Designing a nanobody against the bacterial GrdX protein

Target, GrdX: MDFIIITNNNKVYNFYKETNDVFYFQKKDFLDLLEIVKEEIYKGHKLLSDPIMYNLENSENPYKSIAVSKDTFIDDGVQKKLIDGVISIAKKIPNRKNFSEFSENTLEEFRFIDLNLLTDGTKSFSY

Starting nanobody, numbered sequentially along the chain: EVQLLESGGGEVQPGGSLRLSCAASGFTVSTSNMSWYRQAPGKQREWVSTIFVDGRTFYAESVKGRFTISRDNAKNTLYLQMSSLRAEDTAVYYCAKQKEGRGAAIDDERYFDYWGQGTLVTVKP

Folding the sequences together gives this model.
């Protein structure tokens, strides 16, 4: 089904831009993207992926993608506590690698890996 | 033909306010993702704010809380209300229309197909 994607990966943007709402930020890192996600959660959208688990599976990759619900819901603070907790955990993770530490070939592989993780993680939301 | 015309720029003191307007023709502003960008002298053009087709708004961290993007569909006009202006806000401000599609390429100008001529905002010391 339909969901919103927040990503710094143009490969994800190009893959989903005709079928989903994709908010693509070329210059934002993981923590920056989580702050954008927080704003959507505070508007009533629900987190559809586990950003900490997703980040652990992809810890060296500077490209990140996060899915939230298209619809808004009344949420008595559960989603707000969840995203606040996720951001708190993300702030405690030491800086890893940034884009400049990788060759373009490696960055292309990373963009593909991030896309595949997202498509795999969103299969249960489709249909 | 798509055209975008910015207005409302000028000189202002620090802490002051301005409202920029972007009059659109050749398309309906409510059917496209619309953005404001700015370019300070000697710097790369940088994203400021975007309003998505469904009304969601996004802001660069440097302007969040101080700038508000909006649109008036009856007048086919995009706005940027700027307050608490600082010297670092001095720039030529551009409105831009995103290429067709559901996605918003918020801070990557390669995905915008029409740009206005710009309006200068100067924040004096």
């Amino acid at each position: 089904m339909d969901f919103i994607i927040i990503t710094n990966n143009n490969k994800v943007y190009n893959f989903y831009k005709e079928t989903n709402d994709v908010f693509y930020f070329q210059k934002k890192d993981f923590l920056d993207l989580l702050e954008i996600v927080k704003e959507e959660i505070y508007k009533g959208h629900k987190l559809l992926s586990d950003p900490i688990m997703y980040n652990l599976e992809n810890s060296e990759n500077p490209y990140k993608s996060i899915a939230v619900s298209k619809d808004t819901f009344i949420d008595d603070g559960v989603q707000k506590k969840l995203i606040d907790g996720v951001i708190s955990i993300a702030k405690k993770i030491p800086n890893r690698k940034n884009f400049s530490e990788f060759s373009e070939n490696t960055l292309e592989e990373f963009r593909f890996i991030d896309l595949n993780l997202l498509t795999d993680g969103t299969k249960s939301f489709s249909y | 033909e798509v055209q975008l015309l910015e207005s409302g720029g000028g000189e202002v003191q620090p802490g002051g306010s301005l409202r920029l307007s972007c009059a659109a023709s050749g398309f309906t502003v409510s059917t496209s993702n619309m953005s404001w960008y700015r370019q300070a002298p000697g710097k790369q053009r940088e994203w400021v704010s975007t309003i998505f087709v469904d009304g969601r708004t996004f802001y660069a961290e440097s302007v969040k809380g101080r700038f508000t993007i909006s649109r008036d569909n009856a007048k086919n006009t995009l706005y940027l209300q700027m307050s608490s202006l600082r010297a670092e806000d001095t720039a030529v401000y551009y409105c831009a229309k995103q290429k067709e599609g559901r996605g918003a390429a918020i801070d990557d100008e390669r995905y915008f197909d029409y740009w206005g001529q710009g309006t200068l905002v100067t924040v004096k010391p």

All structures and binding outcomes here are computed predictions, not measurements.

The first trial made the change Y111T in the starting design, our initial reference. In the binder's CDR3 loop, Y111 lay against target Y13 and Y24 and hydrogen-bonded to target N14. Following Y111T, the complex was predicted to be less stable, and the change was dropped. Threonine made no lasting contact, and binder D108 also lost its hold on target Y24. These losses may have contributed, though one substitution cannot establish the cause.

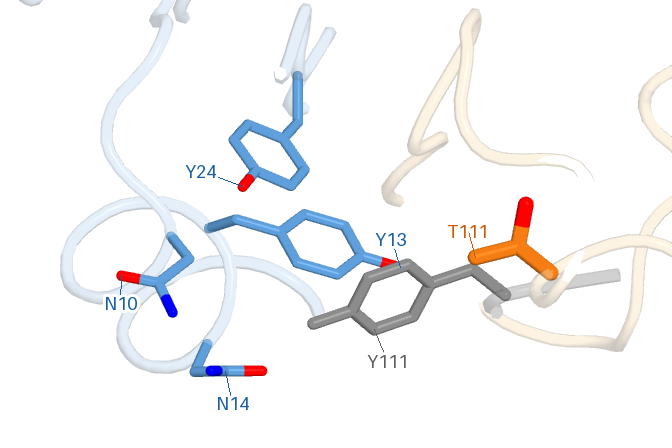
Y111T beside target N10, Y13, N14 and Y24, with the old side chain gray, the new one orange and target residues blue. Here and below, any dashes link polar atoms that lie close in one sampled model; only those that persist from model to model count as bonds in the text.

The second trial tested R110Y, at a CDR3 arginine that only grazed target N10, Y24 and Q26. Engineered into the reference, it preserved predicted binding and was not adopted. Tyrosine found no steady partner, suggesting that the arginine's charge was not essential.

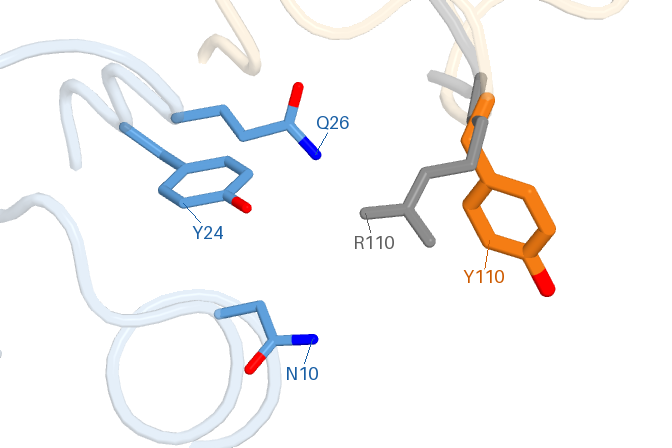
R110Y near target N10, Y24 and Q26.

Y111G next removed the side chain that met target Y13, N14 and Y24. The prediction was affinity-neutral, and the reference stayed. Glycine made no stable contact, and the hydrogen bonds from binder Q98 to target Y13 and from binder D108 to target Y24 disappeared. The contacts do not explain why glycine was tolerated when threonine was not.

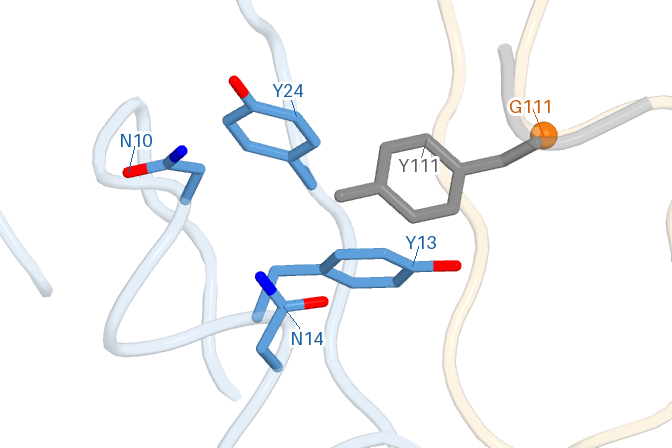
Y111G with target N10, Y13, N14 and Y24.

V53R replaced a CDR2 valine that had no regular contact with GrdX. The modelled interaction gained strength, and this variant became the reference. R53 formed a salt bridge with target D21, while binder R102 gained contact with target E18 and binder F58 left target I36. Giving the acidic D21 a polar partner probably helped, especially with the binder's own negative D54 nearby.

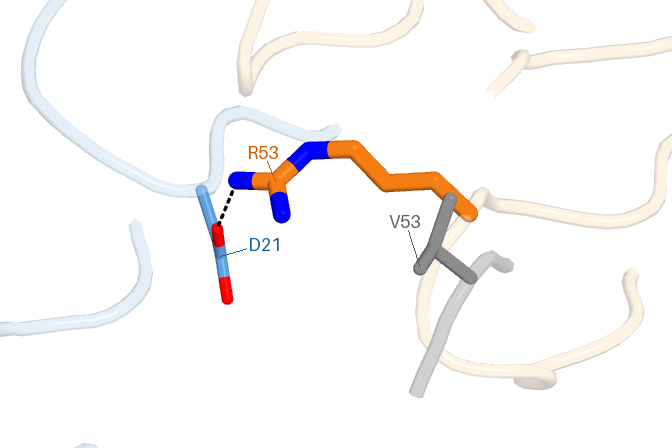
V53R and target D21.

Y111L exchanged the tyrosine, which in this reference touched target Y13 and Y24 and hydrogen-bonded to N10 and N14. Adding it was expected to make binding much weaker, so tyrosine stayed. Leucine still reached both target rings but made neither hydrogen bond, and binder A105 lost contact with those rings. Hydrophobic contact alone apparently could not replace tyrosine, although the glycine result warns against calling the hydrogen bonds indispensable.

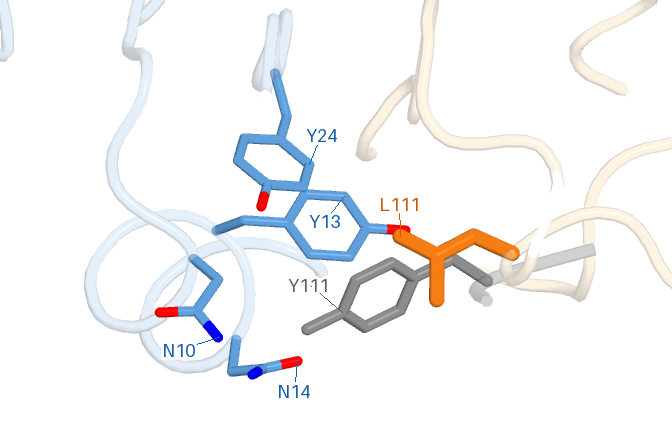
Y111L among target N10, Y13, N14 and Y24.

R102Y altered a CDR3 arginine that formed salt bridges with target D2 and D21, lay along E18, T19 and N20, and hydrogen-bonded to the backbone at K17 and T19. Following the change, the computed complex was less stable, and arginine was retained. Tyrosine kept the packing and the backbone bond to target K17 but lost both salt bridges and the T19 bond. This acidic patch seems to prefer a positive side chain, despite target K70 close by.

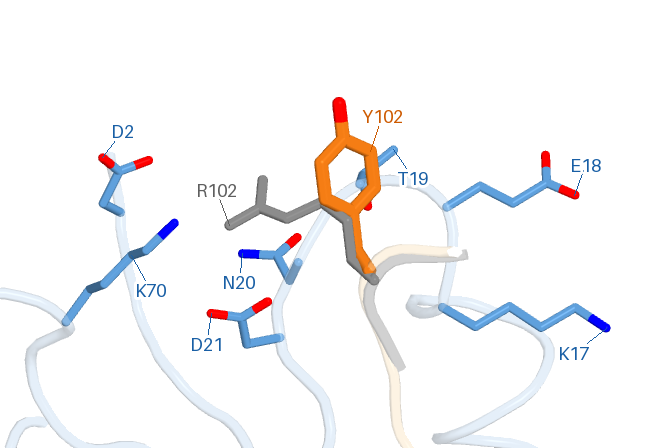
R102Y with target D2, K17, E18, T19, N20, D21 and K70.

Y111N put a small amide in place of the ring that contacted target N10, Y13, N14 and Y24. Built into the reference, it greatly loosened predicted binding and was discarded. Asparagine only brushed target Y13, binder Q98 lost its hydrogen bond to that residue, and binder R53 lost its salt bridge to target D21. The cost may therefore have come partly from disturbance elsewhere in the interface.

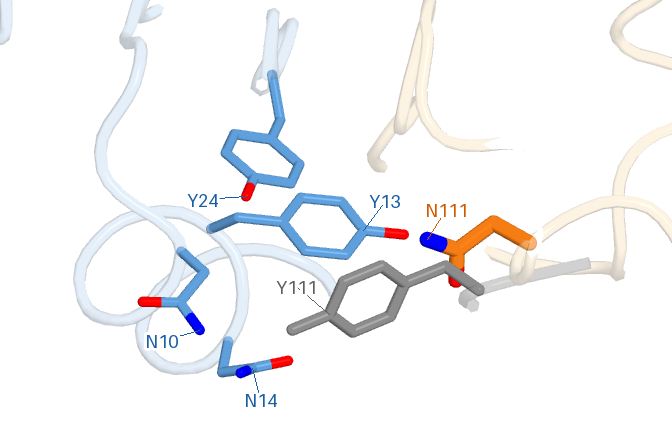
Y111N beside target N10, Y13, N14 and Y24.

D108R reversed the charge of a CDR3 aspartate that hydrogen-bonded to target Y24 and rested against Y24 and Q26. The modelled interaction lost much of its strength against the reference, which was kept. The nanobody took a different pose, with R108 against target E109. A long, positive side chain probably could not fit where the short acid had supported the original arrangement.

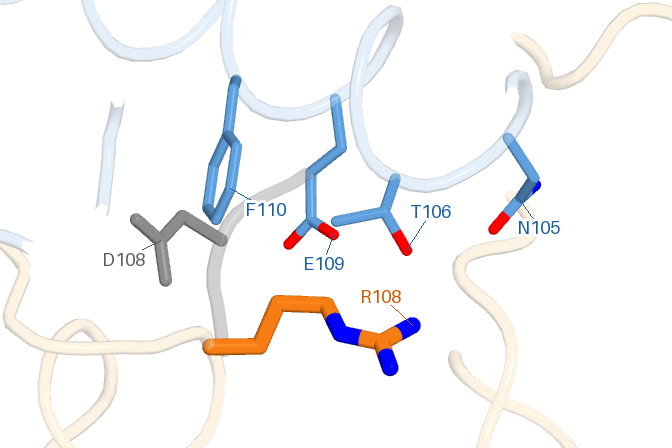
D108R with target N105, T106, E109 and F110, the old binder laid onto the new pose.

Q98G+G103V+A105V changed three CDR3 residues. Q98 had hydrogen-bonded to target Y13, G103 had shared a backbone hydrogen bond with target K17, and A105 had touched target Y13 and Y24. Adding the set was expected to make binding far weaker, and it was rejected. G98 had no steady contact, while V105 still met both tyrosines. V103 pressed against target Y13 and K17, but neither it nor binder R102 kept a backbone bond to K17. Crowding at position 103 is a plausible cause, though no change was isolated.

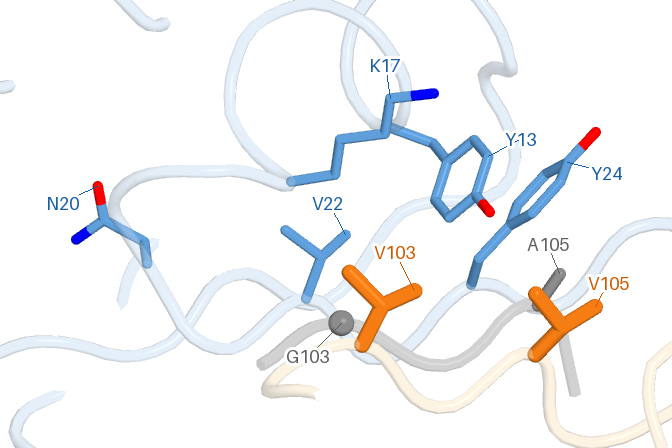
G103V and A105V with target Y13, K17, N20, V22 and Y24.

N33D+F58Y+R110E spanned all three CDRs. Binder N33 had no steady partner, F58 lay on target F23 and F25, and R110 skimmed target N10, Y24 and Q26. Following these changes, the predicted complex was much less stable, and the reference stood. Y58 added packing against target I36 and E40 and a hydrogen bond to E40. Neither new acid engaged GrdX, and binder R53 lost its salt bridge to target D21. Extra negative charge may suit this rather acidic site poorly, but the three effects cannot be separated.

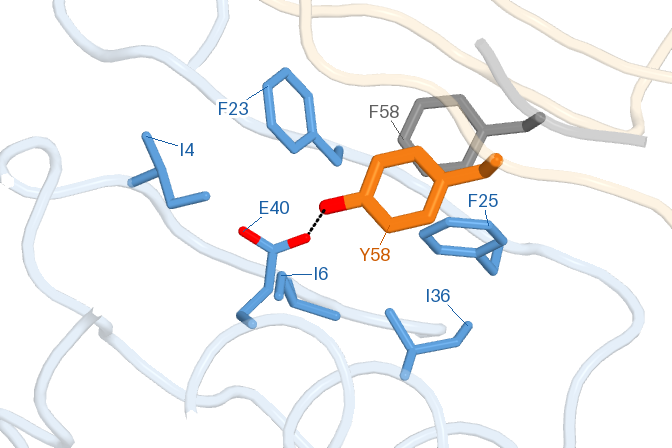
F58Y among target I4, I6, F23, F25, I36 and E40.

D108H replaced the aspartate beside target Y24 and Q26 with an imidazole ring. Engineered into the reference, it sharply loosened computed binding and was dropped. The pose changed again, this time placing H108 against target E57. Since histidine is mostly uncharged, loss of the aspartate or added bulk seems a better common explanation than charge reversal.

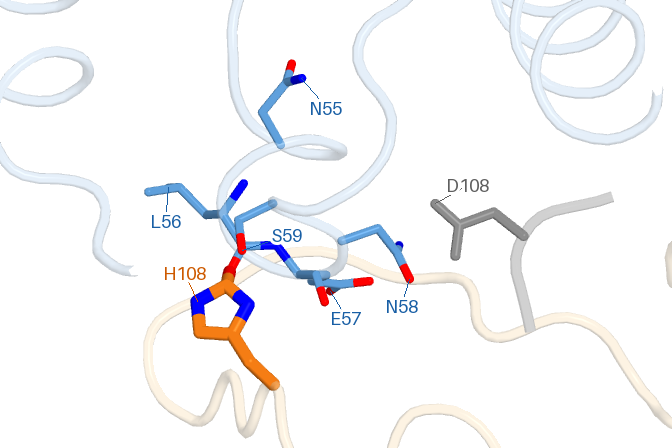
D108H with target N55, L56, E57, N58 and S59, the old binder laid onto the new pose.

R53H exchanged the CDR2 arginine that formed a salt bridge with target D21. It was predicted to be affinity-enhancing and entered the reference. Histidine hydrogen-bonded to D21, binder R102 shifted some packing from target E18 to D21, and binder F58 regained target I36, though binder Q98 lost its bond to target Y13. Position 53 thus appears to benefit from a polar partner for D21 without needing a full positive charge.

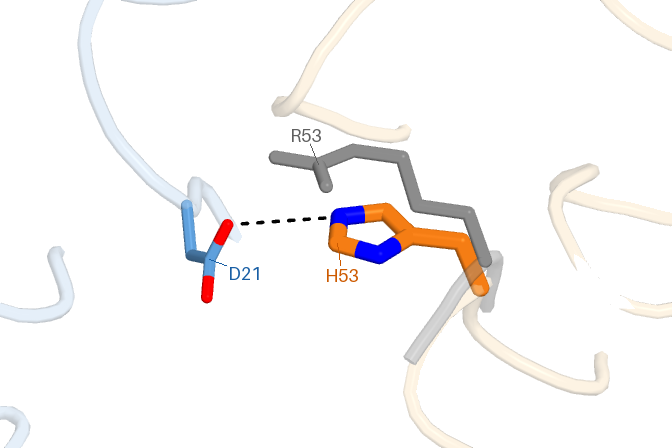
R53H and target D21.

D108F put a nonpolar ring where aspartate had bonded to target Y24 and touched Q26. Adding it was expected to make binding much weaker, so aspartate remained. The nanobody could not be placed reliably, leaving no new contacts to interpret. The result fits a need for a small hydrogen-bond acceptor here.

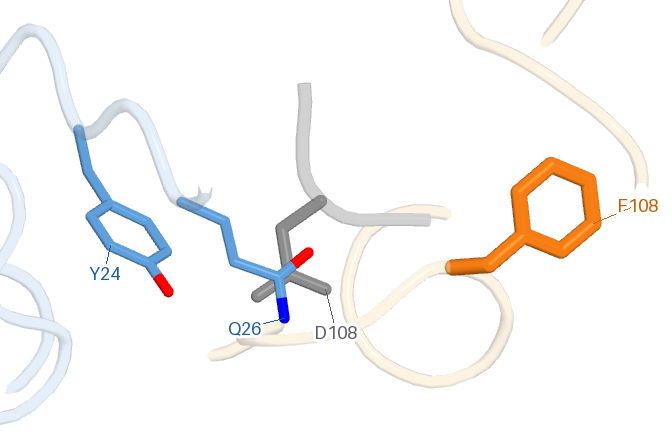
D108F near target Y24 and Q26, the variant laid onto the earlier design's pose.

R110A shortened the arginine that lightly touched target N10, Y24 and Q26. Following the change, the modelled complex was less stable, and it was not kept. Alanine had no lasting contact, binder F58 lost target I36, and binder D108 gained a hydrogen bond to target Q26. These shifts explain little. Since tyrosine was tolerated, a large side chain may help shape the loop.

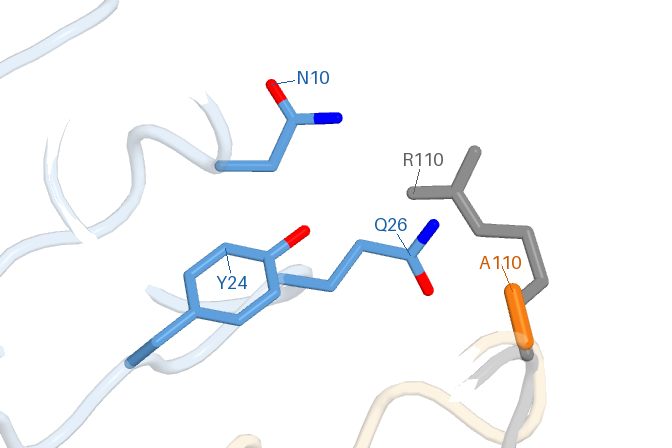
R110A near target N10, Y24 and Q26.

F58I+G103Y+D108S changed three contact points: F58 on target F23, F25 and I36, G103 on the backbone of target K17, and D108 on target Y24 and Q26. Built into the reference, the set greatly loosened predicted binding and was rejected. No dependable binding arrangement emerged. Earlier trials make positions 103 and 108 suspects, but this one cannot apportion the loss.

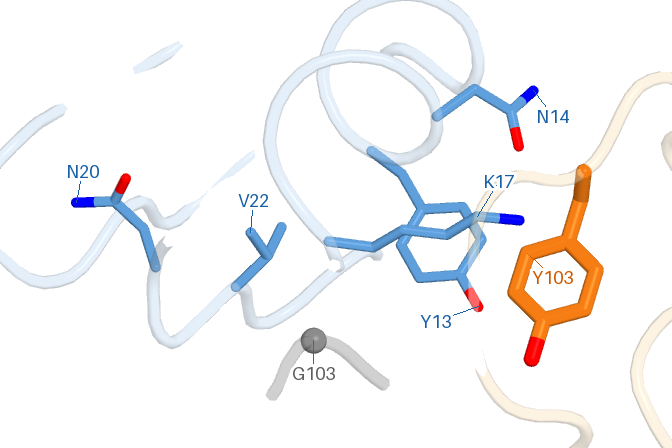
G103Y with target Y13, N14, K17, N20 and V22, the variant laid onto the earlier design's pose.

F52I+K99E+A105V came next. F52 in CDR2 had touched target D21 and F23, while in CDR3 K99 had no regular partner and A105 met target Y13 and Y24. The computed interaction gained strength, and all three changes entered the reference. I52 kept only target F23, E99 stayed unengaged, and V105 kept both tyrosines. Binder D54 no longer sat near the like-charged target D21, and binder D107 gained packing against target K27, though binder F58 lost target F23. Reduced repulsion or fuller packing by valine could have helped, but no single change earns the credit, and A105V had also appeared in a losing set.

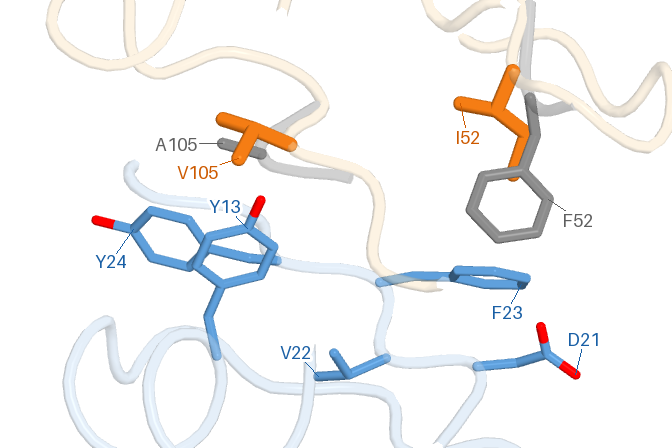
A105V and F52I with target Y13, D21, V22, F23 and Y24.

F58Y was then tested alone, adding a hydroxyl to the CDR2 ring that lay on target F25 and I36. Binding was expected to be about the same, and phenylalanine stayed. Tyrosine touched the same residues, so the ring probably did the work. This also hints that F58Y did not drive the loss in its earlier combination, although the background differed.

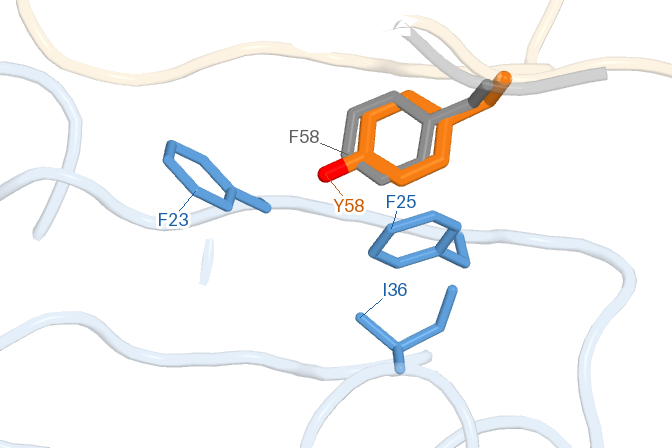
F58Y beside target F23, F25 and I36.

G103F added a ring to the glycine whose backbone bonded to target K17. Following the change, the predicted complex was less stable, and glycine was retained. F103 leaned on target Y13 and K17, but the backbone bonds from binder positions 102 and 103 to K17 vanished, as in the set containing G103V. A bulky side chain here probably holds the two backbones apart.

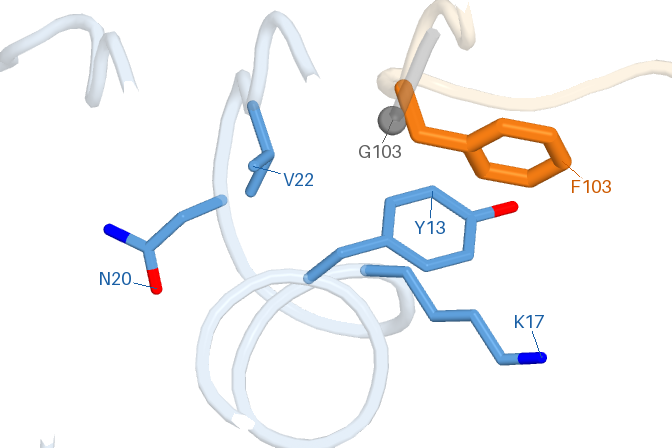
G103F with target Y13, K17, N20 and V22.

The best design overall carried F52I+V53H+K99E+A105V relative to the start. It was predicted to bind far better, with a confidently modelled interface.

Its sequence: EVQLLESGGGEVQPGGSLRLSCAASGFTVSTSNMSWYRQAPGKQREWVSTIIHDGRTFYAESVKGRFTISRDNAKNTLYLQMSSLRAEDTAVYYCAKQEEGRGAVIDDERYFDYWGQGTLVTVKP

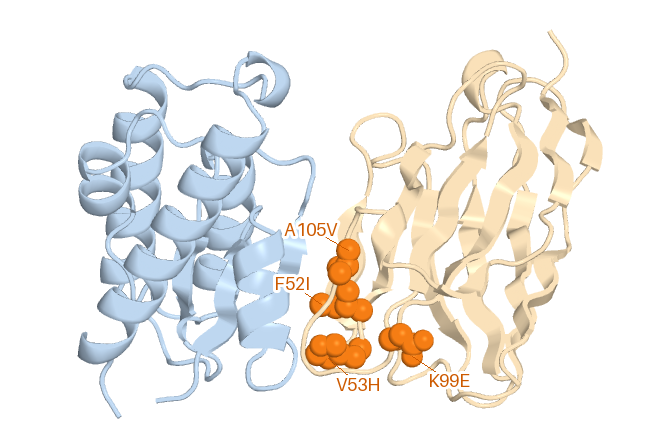
The whole final complex, with the target pale blue, the binder pale orange and side chains that differ from the start as orange spheres.

The predictions favored a binder whose CDR3 pairs with the GrdX backbone: R102 and G103 with target K17, A104 with target V22 and Y24, and I106 with target Y24. Along this loop they favored arginine at 102 for target D2 and D21, glycine at 103, a small hydrophobic residue at 105 for target Y13 and Y24, and aspartate at 108 for target Y24 and Q26. Binder I106 covered target F23 and F25, and binder D107 bonded to the backbone of target Q26 and K27, but neither was varied.

In CDR2, the predictions favored a hydrophobic residue at 52 against target F23, a hydrogen-bonding partner for target D21 at 53, preferably histidine, and an aromatic ring at 58 against target F25 and I36. The unvaried binder R56 supplied a salt bridge to target E40. They argued against bulk at binder positions 103 and 108, losing the charge at 102, and trimming 110 to alanine. At 111, tyrosine against target Y13 and Y24 remained the safest predicted choice: threonine, leucine and asparagine all did worse, and the tolerance of glycine went unexplained.